# Substitutions in a nanobody directed at a bacterial VapC toxin

The surface covered by this nanobody was largely helical, with a cluster of acidic side chains, a hydrophobic patch around a tryptophan, and a helix ending in a glycine followed by two methionines. It belonged to a VapC family toxin from a bacterial type II toxin-antitoxin system.

Target sequence: MIIFDTDIIIWILRGDSDIVSKAKLISVETHGKIYITPIQVAEIYSGMMNNEAKKTKELIESFYFLDINKPIGELAGEYMHKYRKSHNIELADAIIGAAAKIYSFKLFTLNTKHYPMLHKEDILIKLKH

Starting nanobody: QVQLVEYGGGSVQAGGYLRLSCVASGSISSSYYFGWYRQAPGKERELVASILDSDITNYADSVKGRFTISRDNAKNTVYLQMNSLKPEDTAVYYCAAQPRRSLQPQYWGQGTQVTVSS

Modelled complex:
């Protein structure tokens, strides 16, 4: 089971061939079980242009949805308290990291430095070296 | 409050090269993508390349293998090395800065013209 971070979704929408190819491989490996939270939905919809709405909605609806509940909120609060200054994380990072942690999901993201609460083996990254 | 200024545009023959630079004034955050966009006459502005930090890069398919984006944090400067230039690369090139969790750039440069002649 894997969560896609907002930056991955943005680059899929932009048609980046390397990220699209990796996303297809992940879809095969997970039997289509790719998750997003309401955070990614809000961030994508707040920034999309009207001429992109159909394509964007189709992509968003292709994911499974993971609700944010009180335990996720509490853990995200702990992560903000611990990591906000040291790692410059935002509340969205903390919530997504907490969801990944509580459900033992992997996270696909472009940047591991915003997820100090996750082990490196639980994070997939597009660029290796 | 970031201001972006592009340099390095000009005219070049097909097969040639140019290097664009974008100098940022103000705070450069690791939470921003810096990107190069281009707009040809009669076309919509399109993303060419972006960089987060110094090593996370993405490219439009049309420029992969020909263009390289890089960043010098000490000079607050982002570069676009454009090799094997083609007439279809003719456009105004814009530098932009975008928060990493946002779909849209927040800051834009004024643009610099690149013209590739056959």
């Amino acid at each position: 089971m894997i969560i896609f971070d907002t930056d991955i979704i943005i680059w899929i929408l932009r048609g980046d061939s390397d990220i699209v190819s990796k996303a297809k491989l992940i879809s095969v490996e997970t039997h289509g079980k790719i998750y997003i939270t309401p955070i990614q939905v809000a961030e994508i919809y707040s920034g999309m242009m009207n001429n992109e709405a159909k394509k964007t909605k189709e992509l968003i609806e292709s994911f499974y949805f993971l609700d944010i509940n009180k335990p996720i909120g509490e853990l995200a609060g702990e992560y903000m308290h611990k990591y906000r200054k040291s790692h410059n994380i935002e509340l969205a990072d903390a919530i997504i990291g907490a969801a990944a942690k509580i459900y033992s999901f992997k996270l696909f993201t472009l940047n591991t430095k915003h997820y100090p609460m996750l082990h490196k083996e639980d994070i997939l990254i597009k660029l290796k070296h | 409050q970031v201001q972006l200024v592009e340099y390095g545009g000009g005219s070049v023959q097909a097969g040639g090269y140019l290097r664009l630079s974008c100098v940022a004034s103000g705070s450069i955050s690791s939470s921003y993508y810096f990107g190069w966009y281009r707009q040809a006459p009669g076309k919509e502005r399109e993303l060419v390349a972006s960089i987060l930090d110094s090593d996370i890069t993405n490219y439009a398919d049309s420029v992969k293998g020909r263009f390289t984006i890089s960043r010098d944090n000490a000079k607050n400067t982002v570069y676009l090395q454009m090799n094997s230039l083609k007439p279809e690369d003719t456009a105004v090139y814009y530098c932009a800065a975008q928060p990493r969790r946002s779909l849209q750039p927040q800051y834009w440069g004024q643009g610099t013209q690149v013209t590739v002649s056959s």

All structures and binding outcomes described here were computer predictions, not measurements. Residues were numbered sequentially along each chain, not by an antibody scheme. Each variant was made by substituting nanobody residues in the current lead, initially the starting design.

## p.Asn58Tyr/p.Arg101Trp

With p.Asn58Tyr/p.Arg101Trp, predicted binding was greatly reduced, and the starting design remained the lead. In CDR3, Arg101 had formed salt bridges with target Asp5, Glu43 and Asp93. In CDR2, Asn58 had rested against target Trp11 and hydrogen-bonded to Lys126. The variant could not be placed reliably on the toxin. A bulky, neutral indole probably suited the acidic cluster poorly, although Tyr58 may have contributed.

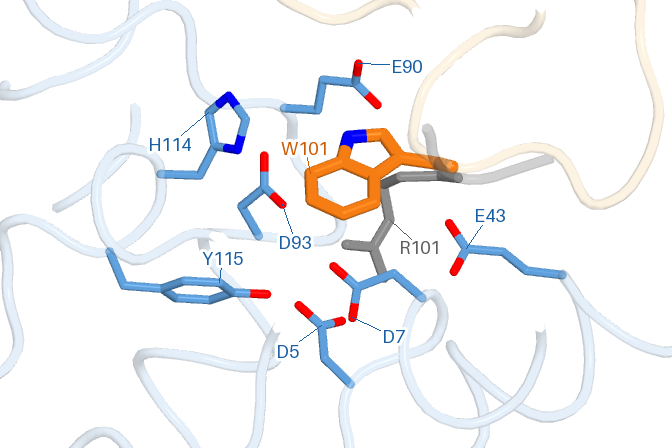
The p.Arg101Trp substitution laid onto the earlier design's pose, with the old side chain gray, the new one orange and target residues, including Asp5, Glu43 and Asp93, blue. Here and below, any dashes link polar atoms that lie close in one sampled model; the text goes by what most predictions agree on, which may be fewer bonds.

## p.Arg101His/p.Leu103Met

The p.Arg101His/p.Leu103Met variant was expected to be a much weaker binder and was dropped. Leu103, also in CDR3, had lain against target Ile10, Gly47 and Met48. No dependable complex emerged to show new contacts. Histidine is shorter than arginine and mostly uncharged, so it plausibly failed to replace the salt bridges, but its effect was not separated from that of methionine.

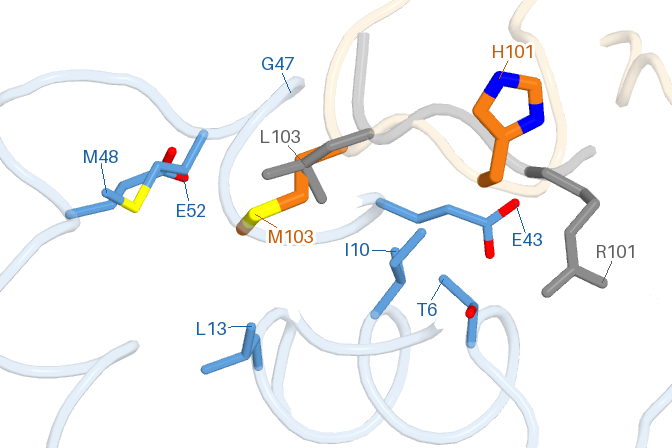
The p.Arg101His/p.Leu103Met substitutions with target Ile10, Glu43, Gly47 and Met48.

## p.Arg100Gly

On its own, p.Arg100Gly sharply reduced predicted binding and was not kept. This CDR3 arginine had paired with target Asp93 and met His114 through both packing and a hydrogen bond. The variant's position on the target was uncertain. Glycine removed the whole side chain and may also have loosened the loop presenting the neighbouring Arg101.

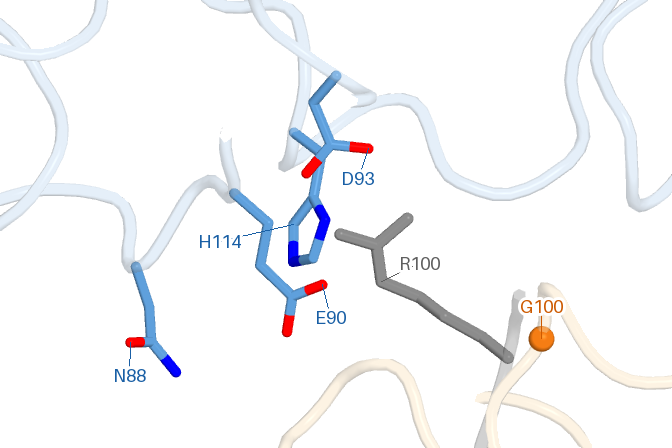
The p.Arg100Gly substitution with target Asn88, Glu90, Asp93 and His114.

## p.Ser50Gly

Predicted binding was essentially unchanged by p.Ser50Gly, so the lead retained serine. Ser50 in CDR2 had touched target Trp11. Glycine made no lasting contact, but nanobody Tyr33 now settled against that tryptophan. The serine contact thus seemed either minor or readily replaced by a neighbour.

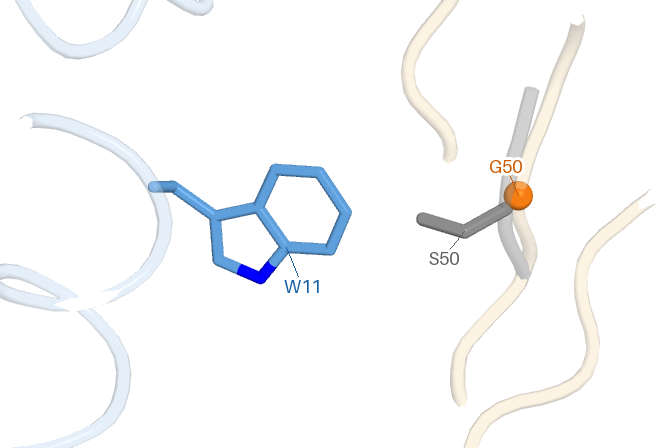
The p.Ser50Gly substitution beside target Trp11.

## p.Tyr33Trp/p.Ser102Arg

The p.Tyr33Trp/p.Ser102Arg variant was expected to be a stronger binder and became the current lead. In CDR1, Tyr33 had only grazed target Asp7, Trp11 and Leu110, whereas tryptophan packed against Trp11 and Leu110. CDR3 position 102 merely brushed target Ile10 before and after. The contacts suggested that the larger ring filled the hydrophobic patch better, though arginine's added charge near an acidic surface could also have helped.

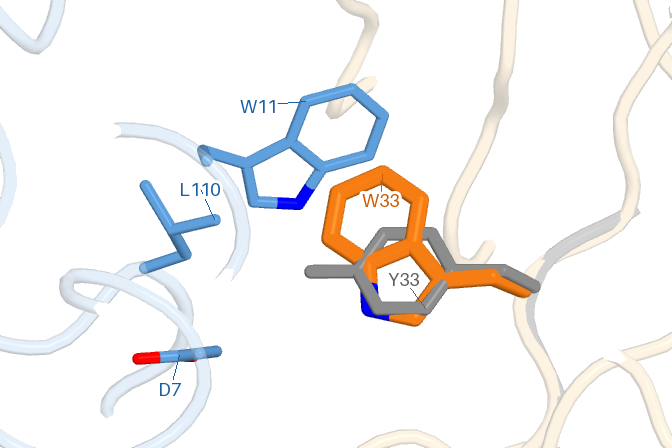
The p.Tyr33Trp substitution with target Asp7, Trp11 and Leu110.

## p.Ser30Thr/p.Ser50Arg/p.Gln104Leu

Predicted binding fell steeply with p.Ser30Thr/p.Ser50Arg/p.Gln104Leu, and the variant was set aside. Ser30 in CDR1 had scarcely reached target Asn88, while Ser50 had adjoined target Trp11. Gln104 in CDR3 had hydrogen-bonded to the backbone of target Gly47 and leaned on Met49.

Without a reliable complex, the cause remained open. Leucine's side chain cannot make that hydrogen bond, and arginine may have crowded a position where the small serine and glycine had both fitted.

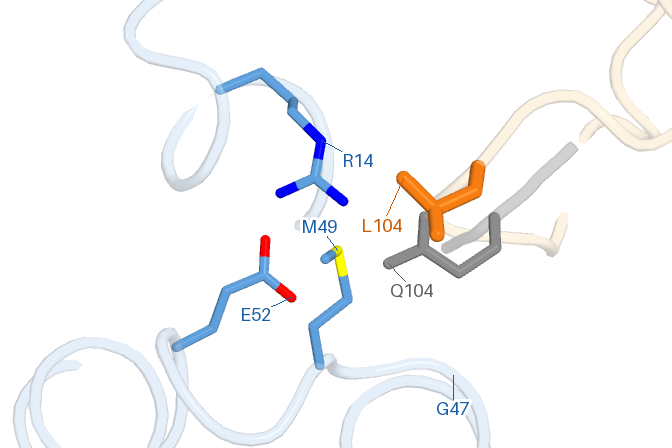
The p.Gln104Leu substitution with target Arg14, Gly47, Met49 and Glu52.

## p.Asn58Ser

The single substitution p.Asn58Ser improved predicted binding and was carried forward. In the current lead, Asn58 had contacted target Trp11 and hydrogen-bonded to Asp16, and serine preserved both interactions. Nearby, nanobody Trp33 gained contact with target Asp7 and Ile10, while nanobody Leu52 traded target Asn111 for Trp11. The smaller side chain may have let its neighbours fit more closely against the helix.

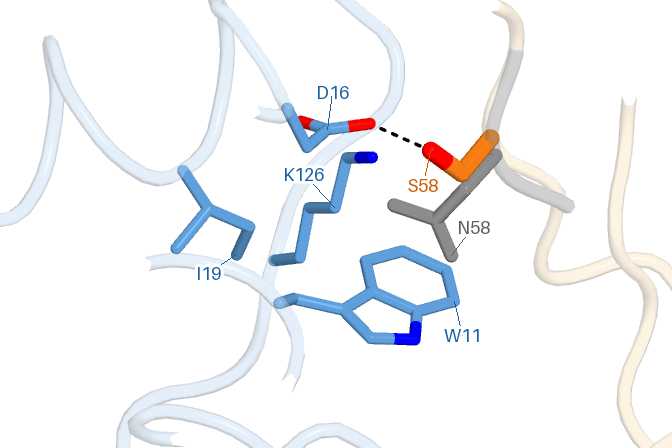
The p.Asn58Ser substitution with target Trp11, Asp16, Ile19 and Lys126.

## p.Trp33Glu

A much weaker binder was expected from p.Trp33Glu, so tryptophan stayed. Its ring had covered target Asp7 and Ile10, whereas glutamate found no stable partner. Nanobody Gln104 also exchanged its hydrogen bond to the target Gly47 backbone for one to Glu52. Losing aromatic surface while bringing negative charge near target Asp7 offered a likely explanation.

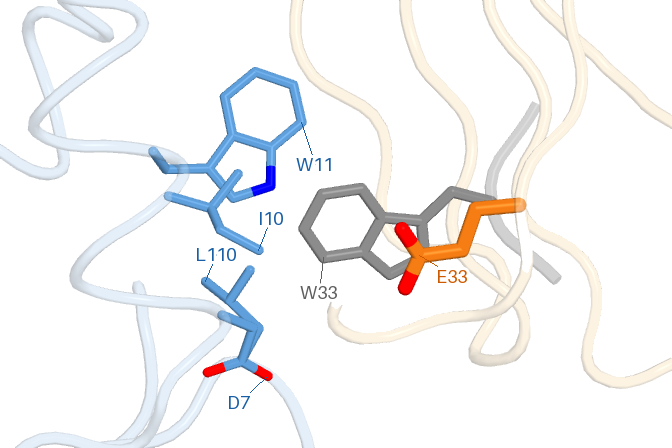
The p.Trp33Glu substitution with target Asp7, Ile10, Trp11 and Leu110.

## p.Asp55Trp/p.Leu103Ser

The p.Asp55Trp/p.Leu103Ser pair greatly reduced predicted binding and was discarded. Asp55 in CDR2 had made no consistent contact, while Leu103 had nestled against target Ile10, Gly47 and Met48. No trustworthy arrangement was found for the variant. A small, polar serine probably left that nonpolar surface poorly covered, although a disruptive effect of Trp55 could not be excluded.

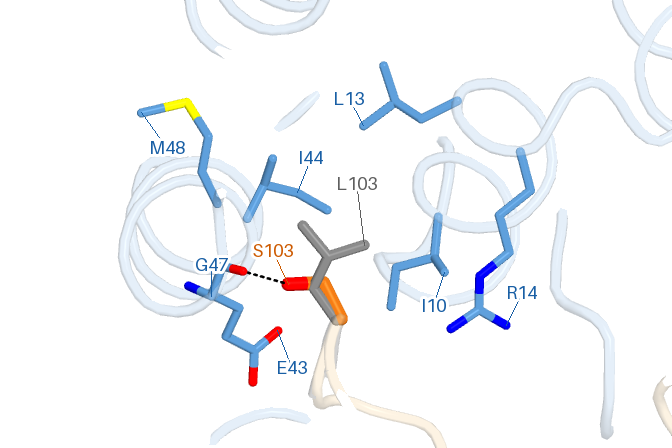
The p.Leu103Ser substitution with target Ile10, Leu13, Gly47 and Met48.

## p.Arg101Lys

With p.Arg101Lys, the nanobody was expected to be a far weaker binder, and arginine was retained. Arg101 had bridged target Asp5, Glu43 and Asp93 and hydrogen-bonded to Thr6, but the lysine variant had no well-defined placement. Positive charge alone therefore seemed insufficient. Arginine's flat guanidinium group reaches farther and spreads its hydrogen-bond donors more widely than lysine's amine, probably allowing it to engage several carboxylates at once.

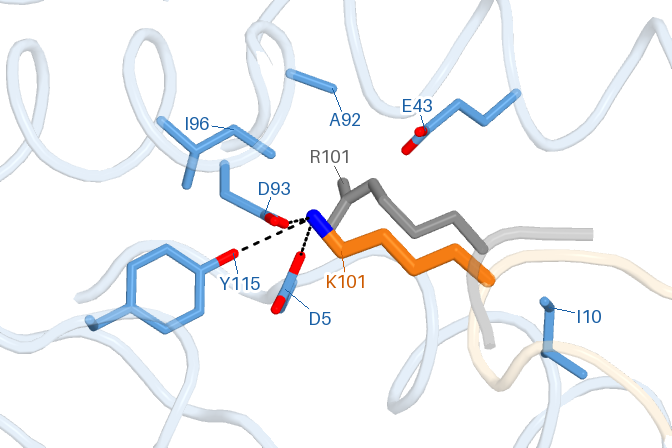
The p.Arg101Lys substitution with target Asp5, Glu43, Ala92 and Asp93.

## p.Trp33Glu/p.Gln104Asn/p.Gln106Asp

Predicted binding was strongly reduced by p.Trp33Glu/p.Gln104Asn/p.Gln106Asp, leaving the lead as it was. Glu33 again lost the contacts with target Asp7 and Ile10. Asn104 preserved those with target Gly47 and Met49 and added a hydrogen bond to Glu52, while CDR3 position 106 had no persistent partner in either form. Since p.Trp33Glu alone had caused a large drop, this result said little about the other two substitutions.

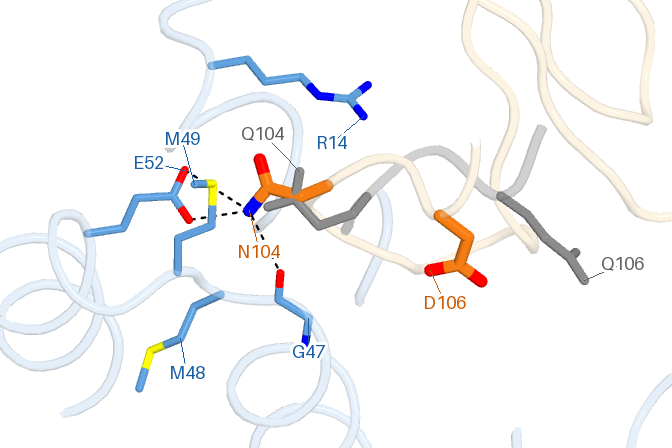
The p.Gln104Asn/p.Gln106Asp substitutions with target Gly47, Met49 and Glu52.

## p.Trp33Tyr/p.Ile56Tyr/p.Arg102Thr

The p.Trp33Tyr/p.Ile56Tyr/p.Arg102Thr variant was expected to bind much more weakly and was not adopted. Tyr33 contacted target Trp11 and Leu110 in place of Asp7 and Ile10. In CDR2, Tyr56 kept isoleucine's contact with target Leu110, reached Ile19 and hydrogen-bonded to Asp16. Position 102 still only skimmed target Ile10.

Meanwhile, nanobody Leu52 and Ser58 lost their packing against target Trp11, and framework Leu47 lost its packing against target Arg14. The new contacts may have come at the expense of the surrounding fit.

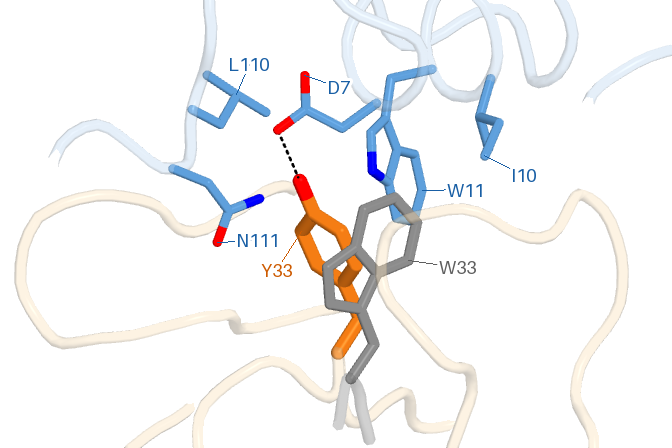
The p.Trp33Tyr substitution with target Asp7, Ile10, Trp11 and Leu110.

## p.Asp55Gly/p.Ile56Phe/p.Gln104Asn

Predicted binding improved with p.Asp55Gly/p.Ile56Phe/p.Gln104Asn, and all three entered the current lead. Where Ile56 had touched only target Leu110, phenylalanine also reached Trp11, Ile19 and Lys126. Asn104 maintained the contacts with target Gly47 and Met49 and added hydrogen bonds to Arg14 and Glu52. Position 55 remained without a regular partner.

Nanobody Leu103 extended its packing to target Leu13, Arg14 and Glu52, although Arg101 lost its hydrogen bond to target Thr6 and its contact with Ala92. Both the broader ring and the shorter amide plausibly helped, but neither was tested alone.

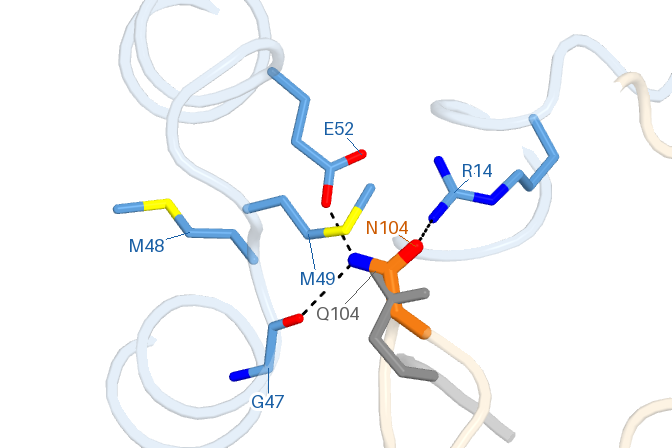
The p.Gln104Asn substitution with target Arg14, Gly47, Met49 and Glu52.

## p.Ser54Thr/p.Ser58Val

Together, p.Ser54Thr/p.Ser58Val greatly reduced predicted binding, so both CDR2 serines stayed. Ser54 had hydrogen-bonded to the backbone of target Leu110 and touched Asn111, whereas threonine lay against target Lys113. Val58 contacted target Trp11 and Asp16 but lacked the hydroxyl that had bonded to the latter. Nanobody Trp33 also shifted from target Asp7 and Ile10 to Leu110, and nanobody Leu52 left target Trp11. Lost hydrogen bonds and added branching may both have disturbed the fit.

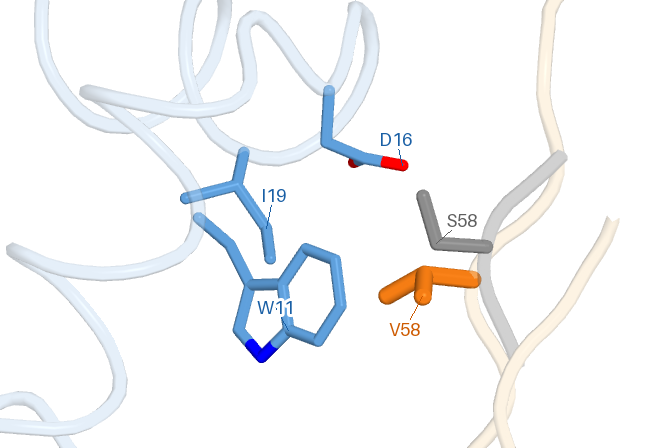
The p.Ser58Val substitution with target Trp11, Asp16 and Ile19.

## p.Gly55Thr/p.Leu103Met

The p.Gly55Thr/p.Leu103Met variant was expected to be a weaker binder and was not retained. Thr55 gained a hydrogen bond to target Lys126, but nanobody Ser54 lost target Leu110 and Asn111, and Leu52 lost target Trp11. Met103 still met target Ile10, Gly47 and Met48 and added Ile44, while giving up leucine's packing against Leu13, Arg14 and Glu52. Either the CDR2 rearrangement or methionine's unbranched shape could have outweighed the contacts gained.

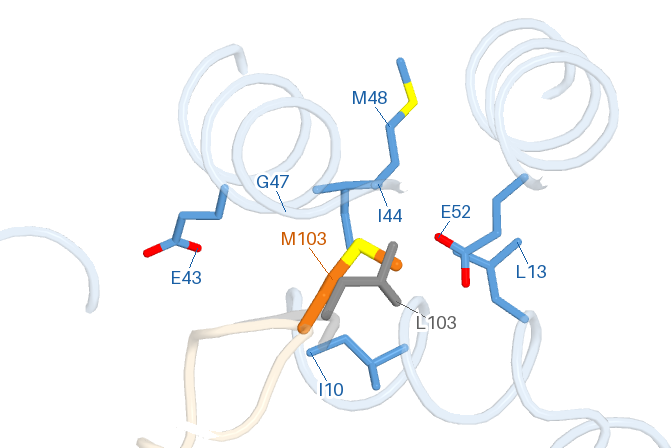
The p.Leu103Met substitution with target Ile10, Leu13, Ile44, Gly47, Met48 and Glu52.

## The resulting design

The best design carried p.Tyr33Trp/p.Asp55Gly/p.Ile56Phe/p.Asn58Ser/p.Ser102Arg/p.Gln104Asn. It was expected to be a much stronger binder than the starting nanobody, and its interface was modelled with confidence.

Final sequence: QVQLVEYGGGSVQAGGYLRLSCVASGSISSSYWFGWYRQAPGKERELVASILDSGFTSYADSVKGRFTISRDNAKNTVYLQMNSLKPEDTAVYYCAAQPRRRLNPQYWGQGTQVTVSS

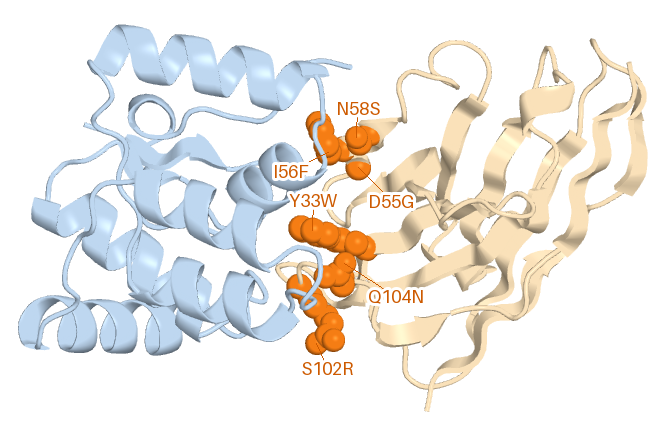
The whole final complex, with the target pale blue, the nanobody pale orange and side chains that differ from the start as orange spheres.

## What the predictions favored against this target

At the target's acidic cluster, the predictions favored two nanobody arginines: Arg101 facing target Asp5, Glu43 and Asp93, and Arg100 facing target Glu90, Asp93 and His114. Near target Gly47, they favored leucine at nanobody position 103 and, at 104, an amide able to hydrogen-bond to the target backbone.

Around target Trp11, the preferred arrangement combined the nanobody's aromatic Trp33 and Phe56 with Leu47, Leu52, a small residue at 50 and hydrogen-bonding serines at 54 and 58. Single substitutions supported the choices at 33, 58, 100 and 101, whereas those at 54, 56, 103 and 104 rested on combined changes.

The clearest things to avoid were lysine at 101, glycine at 100 and glutamate at 33. Less certainly, the predictions also disfavored bulk at 50, branching at 54 or 58, and the loss of leucine at 103.